# Fitting a nanobody to bacterial chorismate mutase

The surface of bacterial chorismate mutase covered by this nanobody consisted of two helical stretches and the loop between them. It offered a tryptophan, several leucines and a methionine for packing, alongside polar groups that included an aspartate. All structures and binding effects described here were computed, not measured in a laboratory.

Target sequence: MNSIKHIQNALDELDAEVQTILANWDIPLNEKDNLMLPILQQKKVLTQTLEDLTYLKNNPPKPNQPCGISKYRND

Starting nanobody: QVQLVESGGGLVQAGGSLRLSCAASGRTDGIGLMGWFRQAPGKEREFVAVVDLRFGITDYAHSVKGRFTISRDNAKNTVYLQMNSLKPEDTAVYYCAVMVRRGSTTDESYWGQGTQVTVSS

The predicted pose of the binder on its target:
């Protein structure tokens, strides 16, 4: 799914932002918290979405095909 | 207020491993970050690894990612740095550090005395 790749790329970018904030000890702890909270909230939502989409990819709904059709075209 | 005691440094051959420990004692309520920095001769101090205790996030400098692992003892204010696949360029004095929240806008930082890590080729 193209959406899985897009979500993975977004998570990678959010991780890079968090890394920059954590590594910079010139940023006070309270300011780090304010910068990171919205990023972490977005990461949480995207991580759940990624897990849901991955589950669906690995457990696709069964095709709704009549039992009397033993052969279906395949691309 | 907060005392940091580092241990585990020493001399090791390239490709070897060391585990550093840092124990925090004193007024340890409010510790929000625990981490490791290092300083090689003639270079500026550089970030190595951090654990954020409130959000449960760890992070690493690019140069050590995949080789070093920061961890914390759940029962103690102790942080560890497991250093694997050591290279001569990892030779440095390693410092433990913490950031402590003391009020809504007040932070304090504490630093250990440092422990020498020497990686021979």

Residues are numbered sequentially along each chain, without an antibody numbering scheme. In the starting model, binder residues L33, F37, A97 and M99 gathered around target W25. In the binder's CDR2 loop, V50 met target L22, while F55 and I57 covered target M36, L37 and L40. Binder R54 and R101 formed salt bridges with target D33.

## Step 1: A97I

Predicted binding deteriorated after A97I. The CDR3 alanine had rested against target W25, and the variant could not be placed reliably. A branched side chain may have been too bulky beside the indole ring. The starting design was kept.

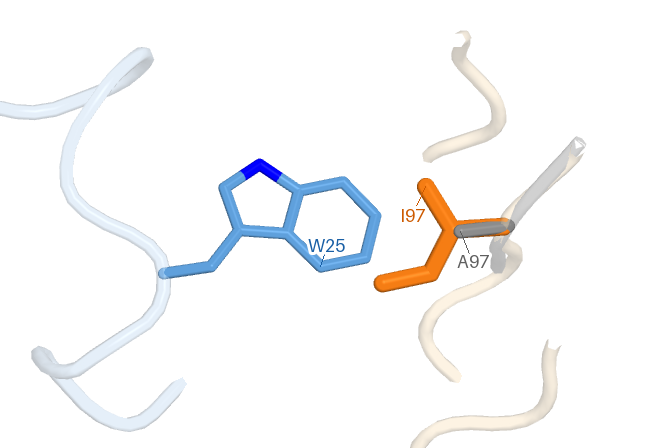
A97I laid onto the earlier pose near target W25, with the old side chain gray, the new one orange and target residues blue. Throughout, dashed lines are the polar contacts of just the one model drawn; a bond that most other predictions lack is treated as absent in the text.

## Step 2: I57P, G103L and T105N

With I57P, G103L and T105N, the modelled hold on the target was looser than that of the starting design. Binder I57 had packed against target L40, whereas G103 and T105 only grazed target N30. No dependable pose emerged. Adding proline or removing glycine could have strained a loop, but the effects were not separable.

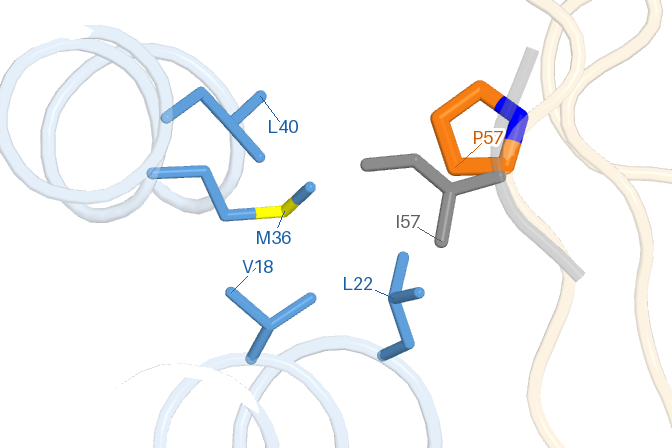
I57P laid onto the earlier pose, with target V18, L22, M36 and L40.

## Step 3: L33I

Checked in silico, L33I looked like a downgrade. The CDR1 leucine had touched target W25, L29 and K32; the isoleucine's contacts remained uncertain. Since the two residues are isomers, branching nearer the backbone was a likelier problem than size.

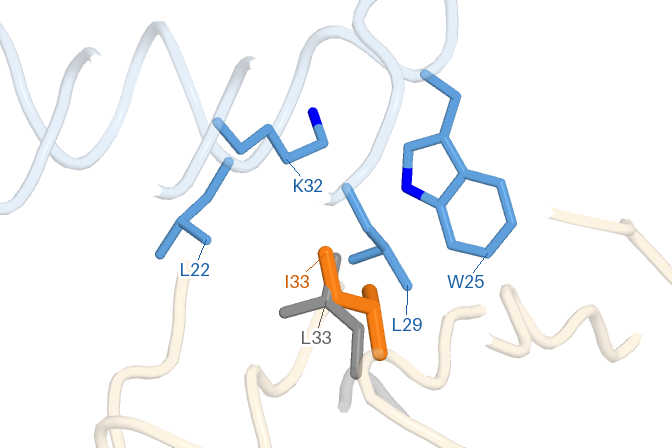
L33I beside target L22, W25, L29 and K32.

## Step 4: I57L

In simulations of the complex, the I57L variant was predicted to bind about as favorably as the best design so far. Leucine preserved the contact with target L40, and binder F55 gained one with target D33. Either aliphatic side chain seemed adequate in this setting, and I57 was retained.

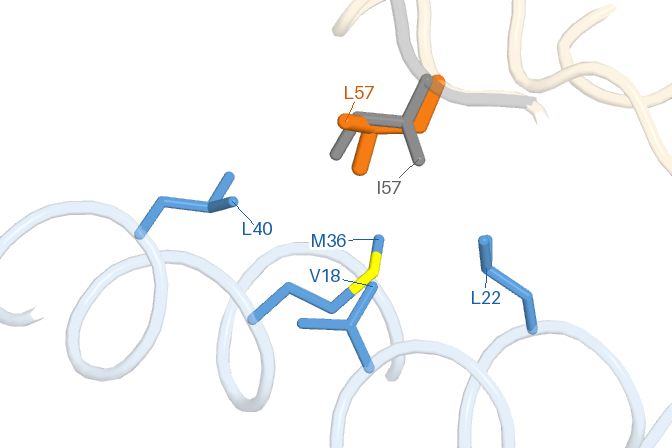
I57L beside target V18, L22, M36 and L40.

## Step 5: F55H, M99F and R101L

Together, F55H, M99F and R101L were expected to weaken the complex. Binder F55 had covered target M36, L37 and L40, while binder M99 lay against target W25, P28, L29 and K32. Binder R101 had made a hydrogen bond to target N30 and a salt bridge to D33, neither possible for a leucine side chain. The variant had no reliable pose, and any of the three changes could have contributed.

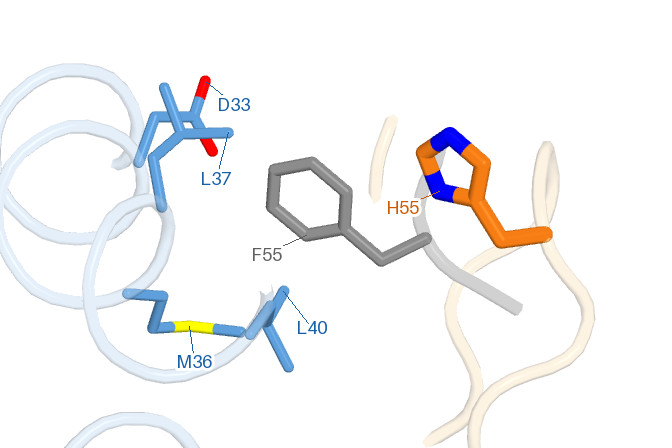
F55H laid onto the earlier pose, with target D33, M36, L37 and L40.

## Step 6: R54Y

Computed binding improved after R54Y. This CDR2 position exchanged its salt bridge with target D33 for packing against the same residue. Binder F55 also reached that aspartate, while binder L33 and D107 lost packing against target L29. The salt bridge was apparently dispensable, perhaps because binder R101 already supplied one. This variant became the best design so far.

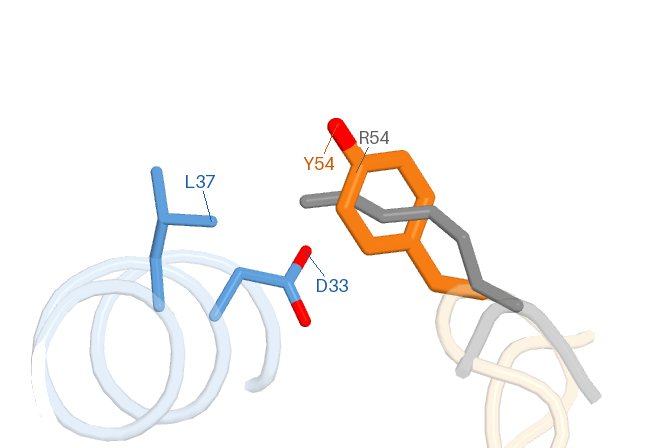
R54Y beside target D33 and L37.

## Step 7: I57L

Judged against the design carrying Y54, I57L gave a looser predicted hold. Binder I57 here touched both M36 and L40 of the target, and the leucine variant could not be positioned with confidence. The same substitution had been neutral in step 4, suggesting that its effect depended on neighboring residues.

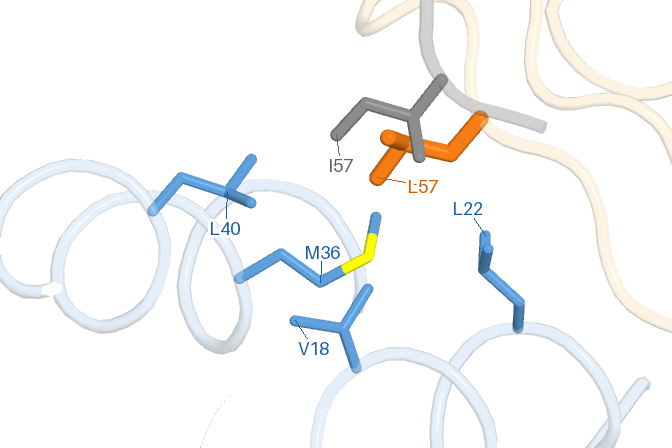
I57L with target V18, L22, M36 and L40.

## Step 8: M99I

In silico, M99I appeared to be a downgrade. The CDR3 methionine had lain against target W25 and L29, and no trustworthy contacts emerged for its replacement. Shorter and branched, isoleucine may have followed this surface less well than a flexible chain.

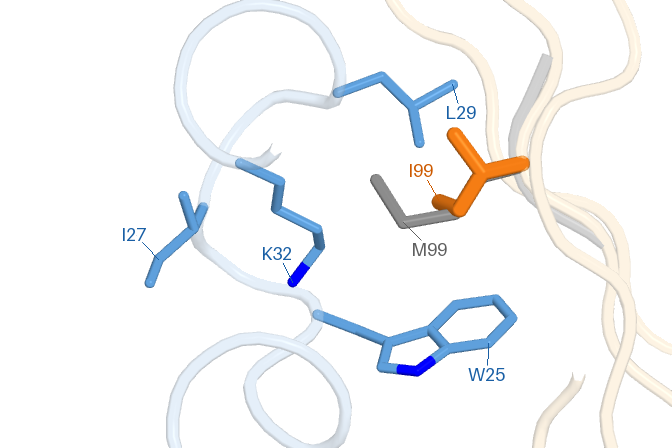
M99I laid onto the earlier pose, with target W25, I27, L29 and K32.

## Step 9: D52N, Y54R and F55M

The variant with D52N, Y54R and F55M was predicted to bind less favorably than the best design so far. D52N removed a negative charge near target D33, Y54R reversed step 6, and F55M removed a ring spanning target D33, M36, L37 and L40. The new arrangement was uncertain. The reversal plausibly contributed, but its share was unknown.

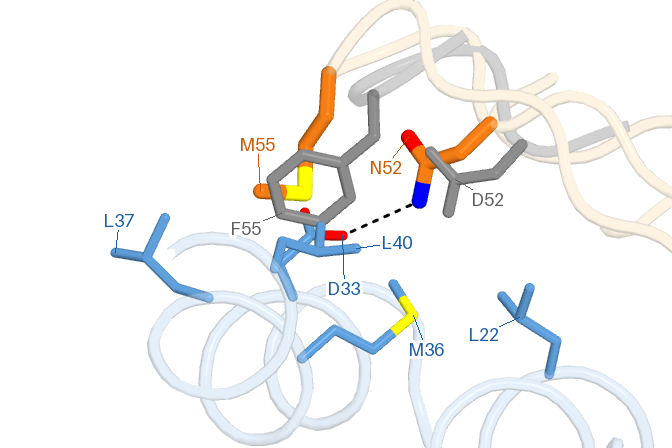
F55M and D52N beside target L22, D33, M36, L37 and L40.

## Step 10: D52I

D52I was expected to weaken the complex greatly. Binder D52, in CDR2, had touched target L22 while sitting close to the like charge of target D33. Isoleucine removed that charge yet yielded no credible pose. Relieving repulsion was evidently insufficient, possibly because a branched, nonpolar group fitted poorly beside a carboxylate.

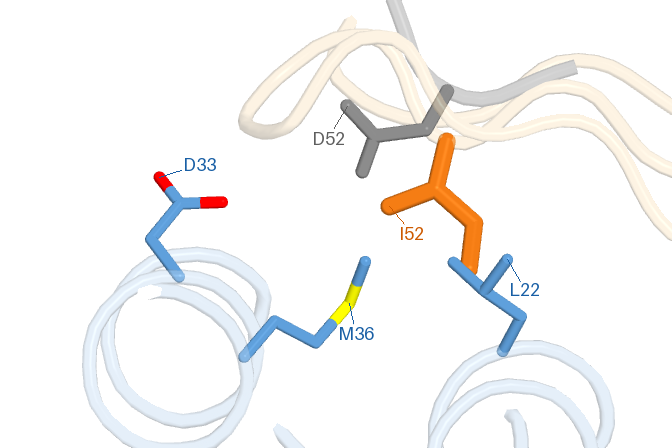
D52I laid onto the earlier pose, with target L22, D33 and M36.

## Step 11: V50Y

Predicted binding deteriorated sharply after V50Y. The compact valine had packed against target L22. Although the variant's placement was unresolved, a much larger ring probably crowded this part of the interface. The R54Y design remained the best so far.

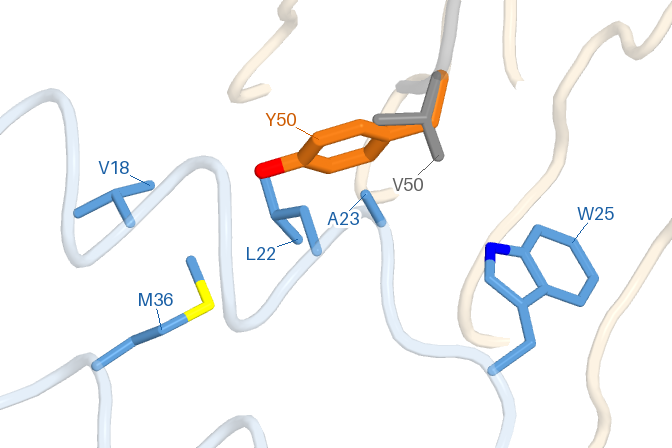
V50Y laid onto the earlier pose, with target V18, L22, A23, W25 and M36.

## Step 12: D52Y

Compared with the best design so far, the D52Y variant had a firmer modelled hold. Tyrosine kept the contact with target L22, added packing against K32, D33 and M36, and hydrogen-bonded to both the side chain and backbone of D33. Elsewhere, binder F55 lost contact with target D33, and binder D59 lost a hydrogen bond to target Q19.

Unlike isoleucine, tyrosine combined a broad packing surface with a hydroxyl donor, which likely turned a repulsive neighbor into a partner. Y52 was carried forward with Y54.

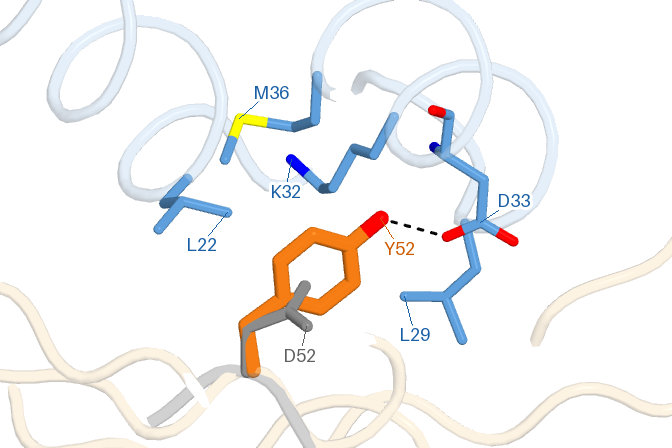
D52Y beside target L22, L29, K32, D33 and M36.

## Step 13: L33A, Y54K and G56R

Checked computationally, L33A, Y54K and G56R together looked like a large upgrade. Binder A33 still touched target W25 but gave up L29 and K32. Binder K54 kept the packing against target D33 and added a salt bridge, while position 56 made no steady contact before or after.

Binder Y52 gained packing against target L29, and its hydrogen bond to the target backbone shifted from D33 to L29. Binder F55 regained target D33, while F47 and D59 each lost an interaction with target Q19. The smaller alanine may have made room for Y52, although no substitution could be credited alone. All three were carried forward.

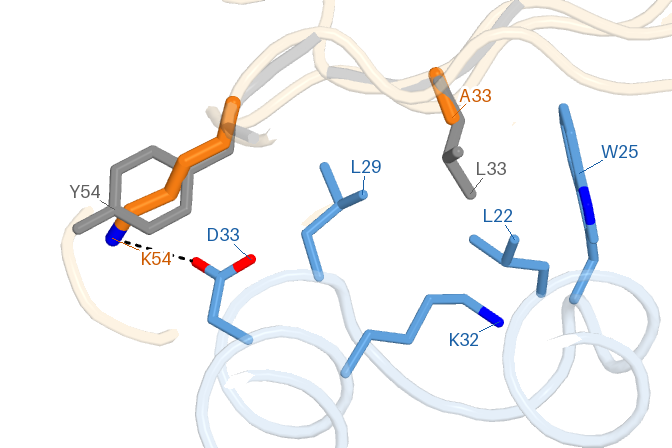
L33A and Y54K beside target L22, W25, L29, K32 and D33.

## Step 14: D59S, A97V and V100Y

In simulations, the variant with D59S, A97V and V100Y was predicted to bind far less favorably than the best design so far. Binder S59 kept the packing against target Q19 and L22 and added hydrogen bonds to Q19. Binder V97 still met target W25, and position 100 still only brushed target L29.

Binder F47 gained contact with target W25, and the T58 backbone bonded to target Q19. Conversely, binder M99 lost target K32, and the S104 backbone lost its bond to target N30. These mixed changes did not explain so large a decline.

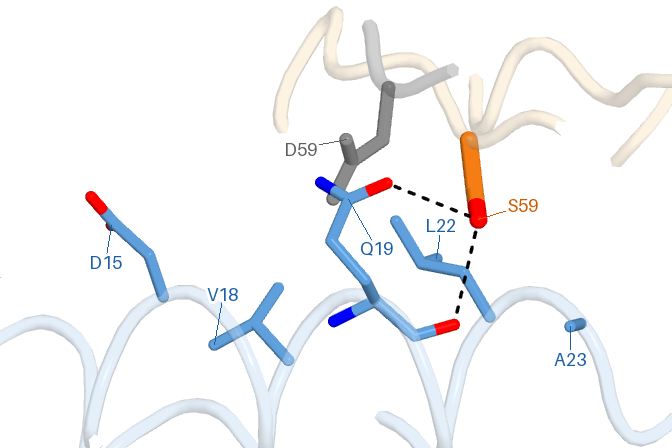
D59S beside target D15, V18, Q19, L22 and A23.

## Step 15: Y52R

Y52R was predicted to weaken the complex severely. The tyrosine had packed against target L22, L29, K32 and M36 and hydrogen-bonded to D33 and the L29 backbone. Arginine might have paired with the aspartate, but no convincing pose emerged. The ring's fit probably mattered more than charge complementarity.

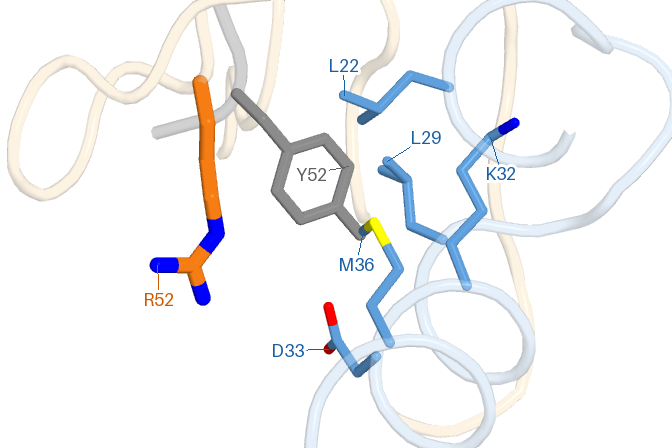
Y52R laid onto the earlier pose, with target L22, L29, K32, D33 and M36.

## Step 16: K54D, F55Q and V98I

Computed binding deteriorated greatly after K54D, F55Q and V98I. K54D replaced a salt-bridge partner of target D33 with a like charge, and F55Q put a polar amide where a ring had covered target M36, L37 and L40. Binder V98 had scarcely reached target W25. The first two changes were thus the likelier causes, although none was isolated and the new contacts were uncertain.

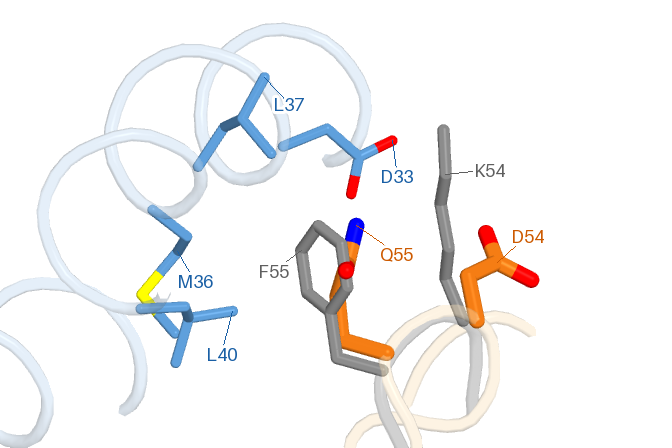
F55Q and K54D beside target D33, M36, L37 and L40.

## What the target wants from a binder

The best design overall came from step 13 and differed from the start by L33A, D52Y, R54K and G56R. Its predicted binding was far better, with moderate confidence in the modelled interface.

Final nanobody: QVQLVESGGGLVQAGGSLRLSCAASGRTDGIGAMGWFRQAPGKEREFVAVVYLKFRITDYAHSVKGRFTISRDNAKNTVYLQMNSLKPEDTAVYYCAVMVRRGSTTDESYWGQGTQVTVSS

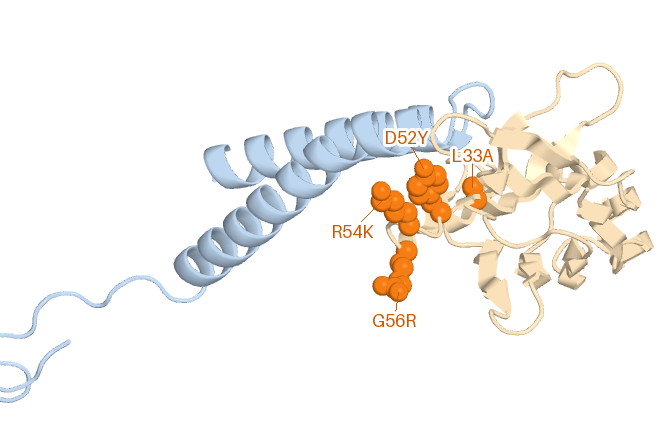
The whole final complex, with the target pale blue, the binder pale orange and side chains that differ from the start as orange spheres.

The predictions favored tyrosine at binder position 52, packing among target L22, L29, K32 and M36 while hydrogen-bonding to D33. Beside it, the best design kept hydrophobic F55 and I57 over the target patch around L40. Binder K54 and R101 supplied positive charge to target D33, although tyrosine also served at position 54.

Around target W25, the favored combination was alanine at binder positions 33 and 97, aromatic F37 and flexible M99. Compact binder V50 met target L22, and binder R101, S104 and D107 provided hydrogen bonds along target L29 and N30.

The predictions argued against extra bulk at binder positions 50 and 97, isoleucine at 33, 52 or 99, and arginine at 52. Less directly, because the substitutions came in groups, they also disfavored an acidic residue at position 54 and the loss of phenylalanine at position 55.